The target is a fungal protein from the leotiomyceta, annotated as containing an Fe-containing alcohol dehydrogenase-like C-terminal domain. The sequence used here may be just one domain of it.

Target sequence: MTLPVGLSMVSGVNAIAHAIEALYSKRRNPISNLIAIEGVRALALSLPGIAKNEHDGPARELALYGAWLCGMCLGSQSMSLHHNLCHVLGGSFGLPHAETHTAVLPHAVSYNAPMVKDAIEKLAAVLPDSQGDAIRGLNKLLSQLGVKRALKEFGMKEEDIERATEITLGRPYANPRRLEKSLVYELIRRAWAGEPARADL

The binder is an 86-residue minibinder, which starts as: HDDDDDDFDEDMRALFELMEQVAEGFEEISRSDNEELKRRFLRLFKEVEEQFARRFSGFTNNEDARRRFEEIYDLMRDLLFDEENQ

Structure prediction before any mutation:
Amino acid sequence: MTLPVGLSMVSGVNAIAHAIEALYSKRRNPISNLIAIEGVRALALSLPGIAKNEHDGPARELALYGAWLCGMCLGSQSMSLHHNLCHVLGGSFGLPHAETHTAVLPHAVSYNAPMVKDAIEKLAAVLPDSQGDAIRGLNKLLSQLGVKRALKEFGMKEEDIERATEITLGRPYANPRRLEKSLVYELIRRAWAGEPARADL
Amino acid sequence: HDDDDDDFDEDMRALFELMEQVAEGFEEISRSDNEELKRRFLRLFKEVEEQFARRFSGFTNNEDARRRFEEIYDLMRDLLFDEENQ
Repeated sequence: MTLPVGLSMVSGVNAIAHAIEALYSKRRNPISNLIAIEGVRALALSLPGIAKNEHDGPARELALYGAWLCGMCLGSQSMSLHHNLCHVLGGSFGLPHAETHTAVLPHAVSYNAPMVKDAIEKLAAVLPDSQGDAIRGLNKLLSQLGVKRALKEFGMKEEDIERATEITLGRPYANPRRLEKSLVYELIRRAWAGEPARADL
Repeated sequence: HDDDDDDFDEDMRALFELMEQVAEGFEEISRSDNEELKRRFLRLFKEVEEQFARRFSGFTNNEDARRRFEEIYDLMRDLLFDEENQ
């Protein structure tokens, strides 16, 4: 197992994002699903403990294990709405790449949720305190990690939302749900504002 | 569709590479002092082995893929046996 030099709350969320988009990728299979879900489970169980006590050795080992599993999902086409939007925000608006994930992820998952119920059910089963609702679990996890939730905290202006929406829609990429301009605009506005994610778009 | 054979070959290569990573990880974790981590990966490894075995029928018409499948499957069974006798 190739271990990173260090694991942060932000890098942990980045790893979870890869695993989640692998769960609903076009080329997913039962084996990649098992690996992705175990990766998310391990990180969700360990990262909050590390946030409370960074010297928790067993939690840190479990987190590295989870991150390793999530990293295996990079070769399984784990790039749809979440990663493409983050790429736009980093490339066209200069936002910090790693931190952008923590603000975008719950909203991107919420947008796709109606079209990927099987993946959402598996996520709800492994995210603590989900109570059958993976979006509740994600919101709670991110709050426990103390990561930033609003793109405006990284310098994104409200007037940037329209252009970010246009760029995100301007080229094709695979996504389990059709991308509609007004809905993607509202998704980005919620991420900009730092609102709790909701699967109601 | 003209790319069906190419897609099948790419999917098979990706699957075998993934299985090799899983097997390498199992060997590494088996040397760990962390008994809880070993138990977690053992559970995962058994589930992955079961799913890998279920795909065998997809290889019956391709001798090279079938041979590669059997090599990886035998390795996984050997690793499970060694862990159970340690």

The site on the target is mostly helical. It has a hydrophobic surface formed by P30, I31, L34, I35, L62, Y65, W68, L69 and M72, along with the acidic E38 and E61 and a loop carrying the basic K26 and R27.

Every structure and outcome here is a computed prediction, untested in the lab. Each variant is built on and compared with the best design so far, called the reference, which at first is the starting design.

## D11T and E28F

What happens when two acidic residues in the binder's first helix lose their charge? D11 forms a salt bridge with target R27, while E28 lies against target M1 and hydrogen bonds to its backbone.

The pair is predicted to destabilize the complex greatly. The variant cannot be placed reliably on the target, so its contacts are unknown. Phenylalanine cannot make the glutamate's hydrogen bond, which may contribute.

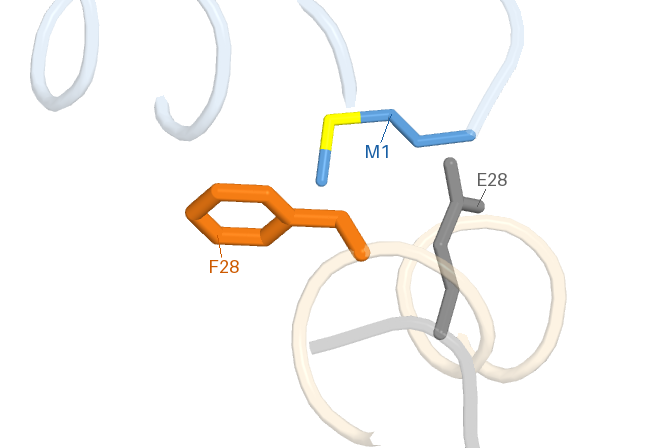
E28F beside target M1, overlaid on the reference pose, with the old side chain gray, the new one orange and the target blue. Only one of the repeated predictions is pictured each time, with dashes for its possible hydrogen bonds; the text counts only contacts that most of the models share.

## L15K and L44F

How do a lysine and a phenylalanine compare with two binder leucines? L15 rests on target I31, and L44, in the second helix, sits among target L34, E38 and L69.

This variant is far inferior by the score and has no dependable pose. A charge against I31 and a bulky ring in a leucine-sized space are both plausible causes.

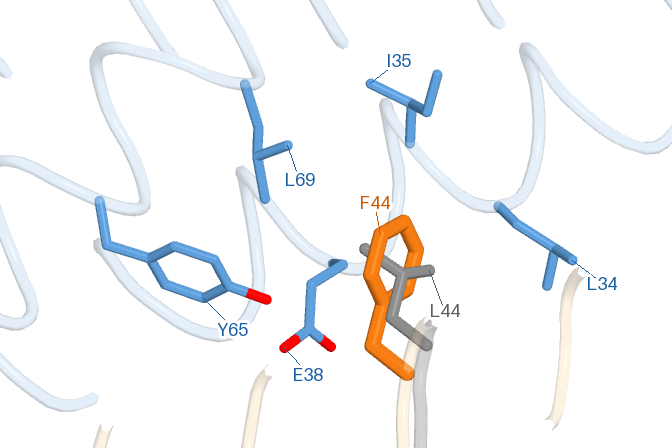
L44F among target L34, I35, E38, Y65 and L69.

## D7K and D11W

Binder D7 and D11 both form salt bridges with target R27. What if they become lysine and tryptophan?

The change is predicted to be very harmful, leaving the binder's position uncertain. Neither new residue can form a salt bridge with arginine, and the lysine may repel it.

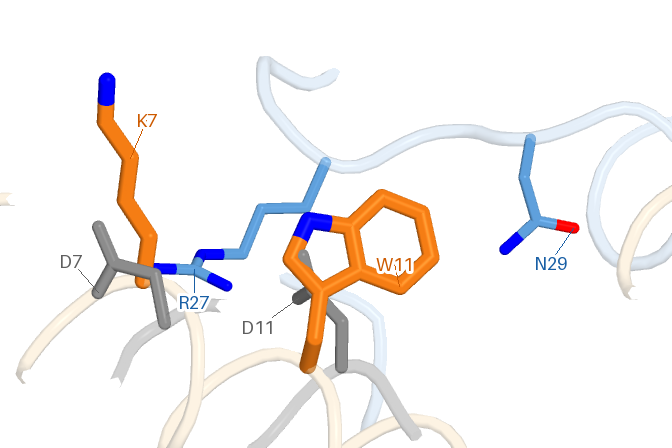
D7K and D11W near target R27 and N29, overlaid on the reference pose.

## L37M and L44S

What do methionine and serine do in the binder's second helix? They replace L37, which leans on target Y65, and L44, which meets target L34, E38 and L69.

Together they are predicted to destabilize the complex severely, and no clear arrangement emerges. Methionine remains hydrophobic, so the small, polar serine is the likelier cause, though the two are not tested separately.

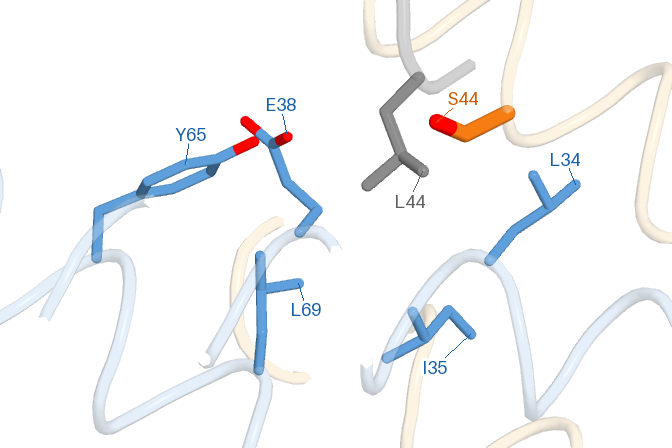
L44S with target L34, I35, E38, Y65 and L69, overlaid on the reference pose.

## L37E and L44E

And if the same two leucines, one on target Y65 and the other among target L34, E38 and L69, both become glutamate?

By the score, the result is far inferior, with no trustworthy contacts to inspect. Burying a carboxylate is costly, and the target's own E38 and E61 could add repulsion.

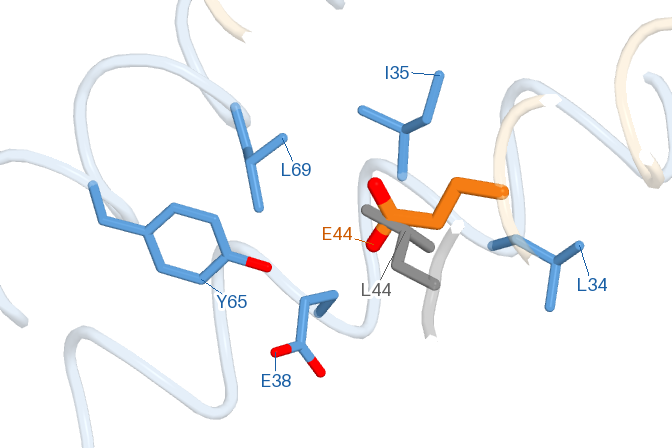
L44E with target L34, I35, E38, Y65 and L69, overlaid on the reference pose.

## L44F and F52I

What if the second helix gains a ring at one position and gives one up at another? Binder L44 contacts target L34, E38 and L69, while F52 covers target I31.

The exchange is predicted to be strongly harmful, and the pose is unresolved. Both positions stay hydrophobic, which suggests that shape matters as well as oiliness.

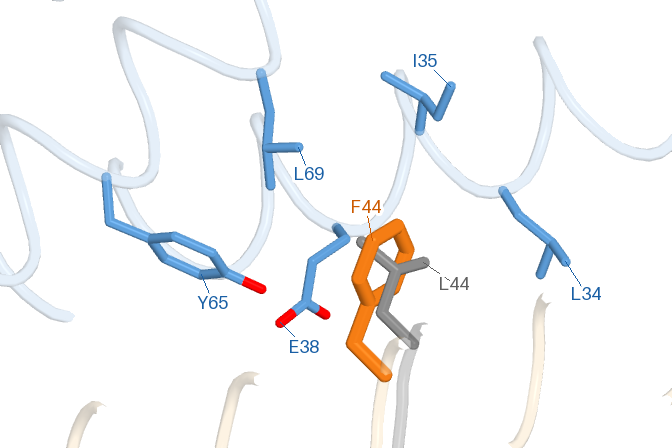
L44F in this variant, surrounded by target L34, I35, E38, Y65 and L69.

## E10P and F52L

Binder E10 only grazes target R27, whereas F52 lies against target I31. How do proline and leucine fare in their places?

They are predicted to destabilize the complex by a wide margin, and the binder finds no convincing position. Proline may disrupt the first helix, or leucine may cover I31 less well than the ring does.

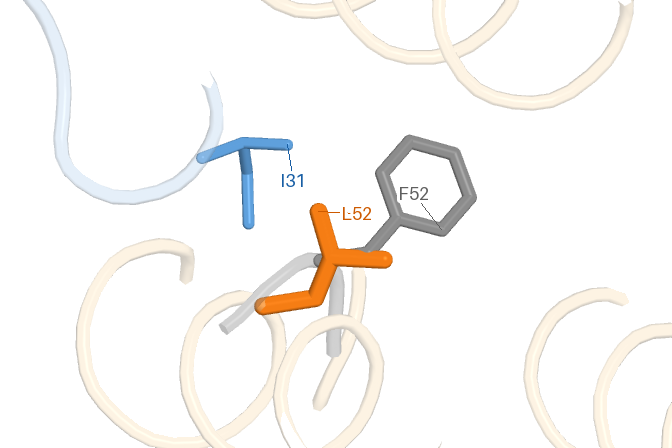
F52L next to target I31.

## L44A and F52G

What comes of trimming two large binder side chains? L44 reaches target L34, E38 and L69, and F52 reaches target I31.

The trimmed variant is far inferior by the score and cannot be positioned with confidence. It probably loses too much hydrophobic surface, and glycine may also loosen the helix.

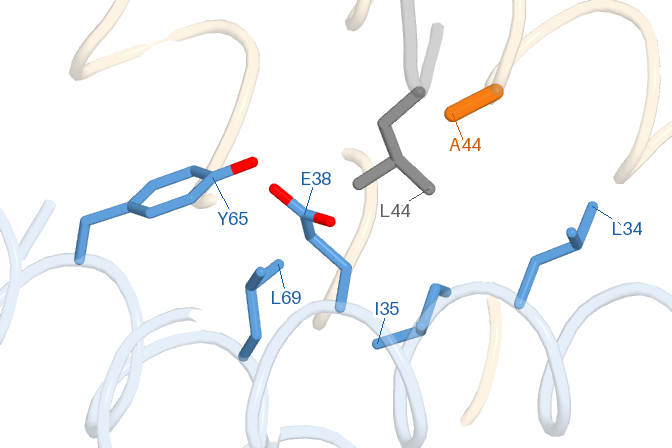
L44A with target L34, I35, E38, Y65 and L69, overlaid on the reference pose.

## N34T and Q51F

How does the binder respond to replacing two amides? N34, in a loop, hydrogen bonds to target E61, and Q51, in the second helix, sits against target P30 and I31.

These mutations are predicted to be very harmful, with no reliable pose. Threonine may be too short to reach E61, or the rigid ring may fit poorly where glutamine can bend.

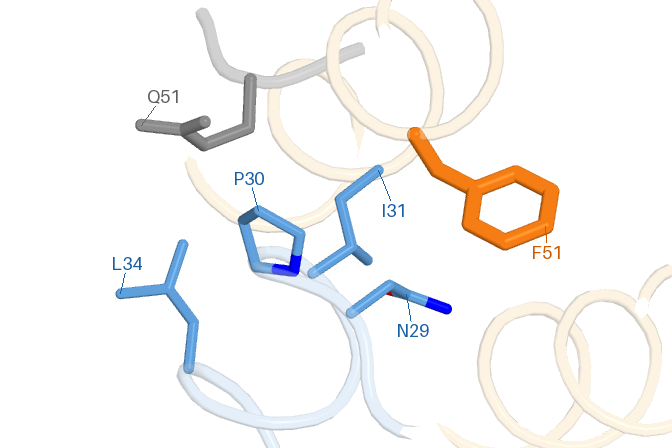
Q51F near target N29, P30, I31 and L34, overlaid on the reference pose.

## M19W and I29F

What does aromatic bulk do in the binder's first helix? M19 touches target I31, and I29 touches target M1 and Y65.

The larger residues are predicted to destabilize the complex sharply. Crowding is a reasonable guess, but the modelled placement is too uncertain to show it. The starting design remains the reference.

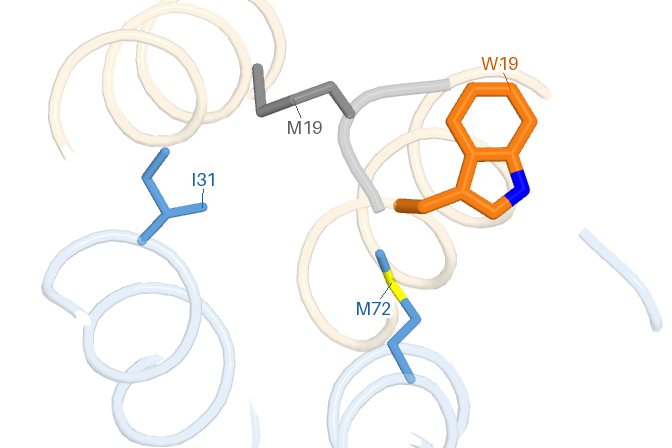
M19W with target I31 and M72, overlaid on the reference pose.

## D11R and L37I

What if a charge reversal accompanies a change in branching? Binder D11 makes a salt bridge with target R27, and L37 rests on target Y65.

This variant is superior by the score and becomes the reference, so both mutations carry forward. R11 hydrogen bonds to the backbone of target K26 and lies along R27, while I37 touches target L62 as well as Y65. Elsewhere, binder I29 gains contact with target W68 and binder R55 with target P30, while binder V48 loses target L34.

Arginine's reach to the backbone may compensate for the lost salt bridge, and isoleucine may fit its neighbours more closely. Either mutation, or both, could account for the gain.

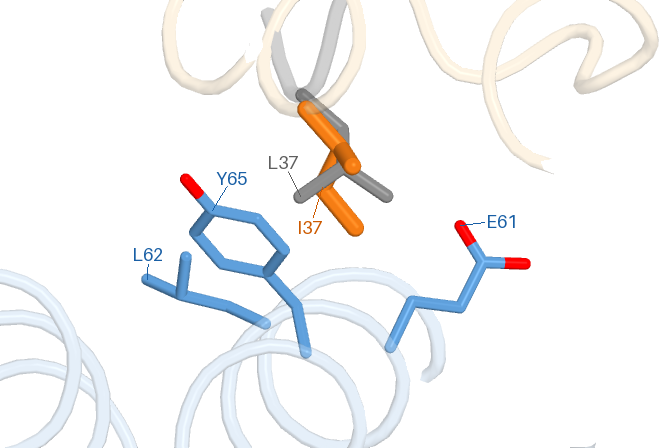
L37I beside target E61, L62 and Y65.

## R11P and R40W

What follows from replacing two binder arginines? R11 contacts target R27 and the backbone of K26. R40, in the second helix, forms a salt bridge with target E38 and lies across L62 and Y65.

The pair is predicted to be harmful. P11 makes no lasting contact, although W40 spreads over target E38, R41, A42, L45, L62 and Y65, and binder V48 and Q51 pick up target L34. The wider packing apparently fails to offset the lost polar bonds or the strain of proline in a helix.

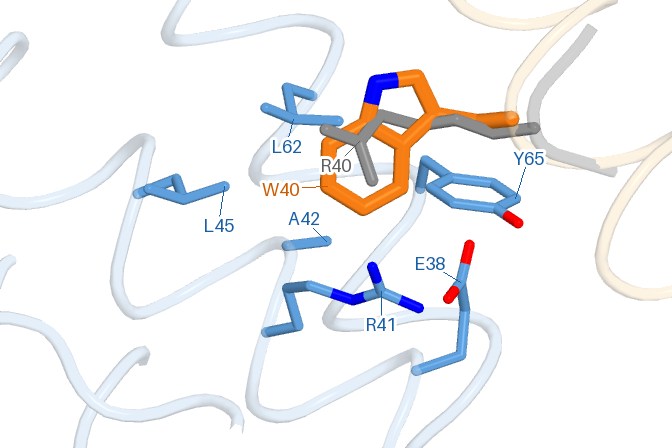
R40W against target E38, R41, A42, L45, L62 and Y65.

## L18H and V48T

How do polar residues behave on the binder's hydrophobic face? L18, in the first helix, contacts target S32, I35 and M72, and V48, in the second, contacts target I31.

By the score, this variant is far inferior. H18 hydrogen bonds to target N29 and touches I31, S32 and I35, but no longer M72. T48 meets target I31 and L34. Binder L15 and V22 gain contacts, but D7 and R11 lose their hold on the target's K26 and R27 loop. The polar groups may shift the first helix, gaining one hydrogen bond at the expense of other interactions.

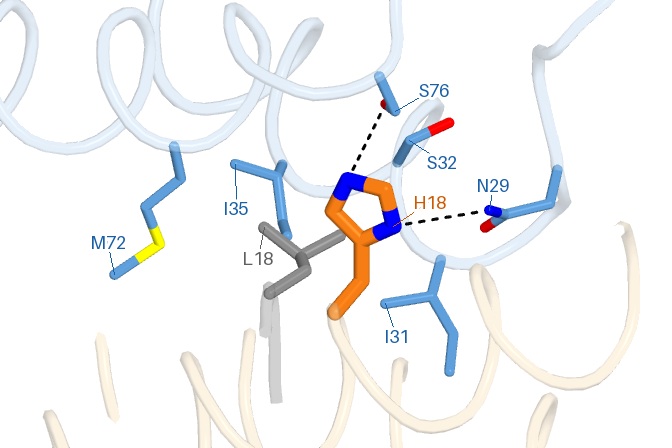
L18H among target N29, I31, S32, I35, M72 and S76.

## R13L and E49L

Neither R13, in the binder's first helix, nor E49, in its second, keeps a consistent contact with the target. What happens when both become leucine?

The change is predicted to stabilize the complex, and both mutations join the reference. Neither leucine makes steady contact either. Binder V48 regains target L34, and binder R55 leaves target P30. These contacts do not really explain the gain. Leucine might steady the binder's own helices or their packing, but that is conjecture.

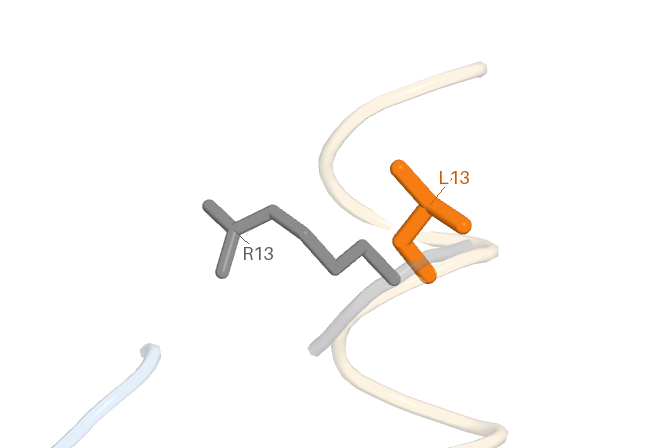
R13L, with no target residue near enough to be drawn.

## R40Q and E47D

What is the effect of shortening two polar side chains in the second helix? Binder R40 pairs with target E38 and lies on L62 and Y65, while binder E47 rests against target L34.

It is predicted to be very harmful. Q40 and D47 only brush those same partners. The longer residues probably matter for their carbon stems, which reach hydrophobic surface, and glutamine also gives up the salt bridge.

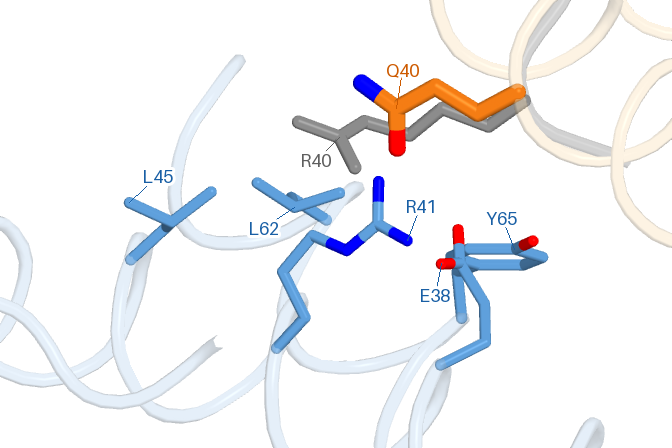
R40Q with target E38, R41, L45, L62 and Y65.

## V22L and F41A

What if the first helix gains bulk while the second loses some? Binder V22 lightly touches target I35 and M72, and F41 nestles against target Y65, W68 and L69.

The variant is inferior by the score. L22 now presses on target W68 and M72, but A41 scarcely reaches Y65, and binder R11 loses its hydrogen bond to target K26. The leucine's new contacts seem not to replace those of the ring.

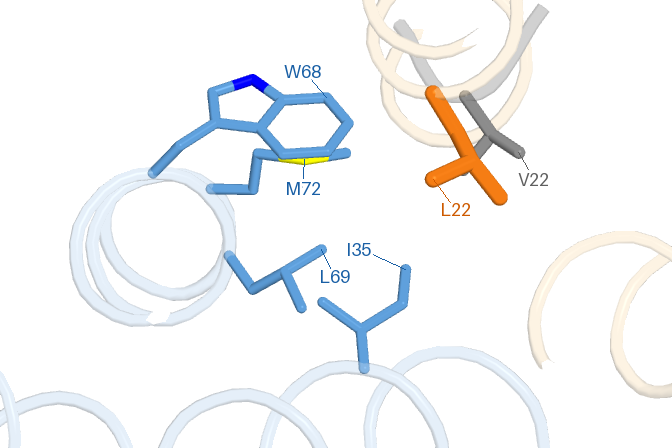
V22L near target I35, W68, L69 and M72.

## The design and its interface

The best design overall carries D11R, R13L, L37I and E49L. It is superior to the start by the score, and its interface is predicted with confidence.

Final sequence: HDDDDDDFDERMLALFELMEQVAEGFEEISRSDNEEIKRRFLRLFKEVLEQFARRFSGFTNNEDARRRFEEIYDLMRDLLFDEENQ

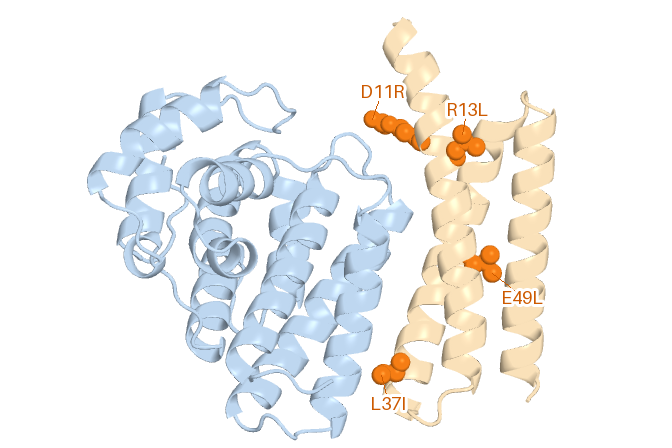
The whole final complex, with the target pale blue, the binder pale orange and the side chains that differ from the start as orange spheres.

The predictions favor a closely fitted hydrophobic face across two binder helices. L15, L18, M19, V48, Q51 and F52 gather around target I31, and L18 also reaches I35 and M72. Binder I29, I37 and the aromatic F41 surround target Y65, while L44 spans target L34 and L69. Leucine looks like the safest choice at position 44, since every variant with a larger, smaller or charged residue there fares far worse, though always alongside a second mutation.

Around that face, they favor polar groups with the right reach: binder D7 and E10 paired with target R27, R11 at the backbone of target K26, N34 at target E61, a long, basic R40 at target E38, and E47 along target L34. Away from the interface, the leucine pair at binder positions 13 and 49 is also favored.

Because the mutations come in pairs, the cautions are patterns and not verdicts on single residues. The predictions disfavor adding charged or polar groups to the hydrophobic face, shrinking its phenylalanines, shortening R40 and E47, putting proline or glycine into the helices, and introducing large rings where slimmer side chains already fit.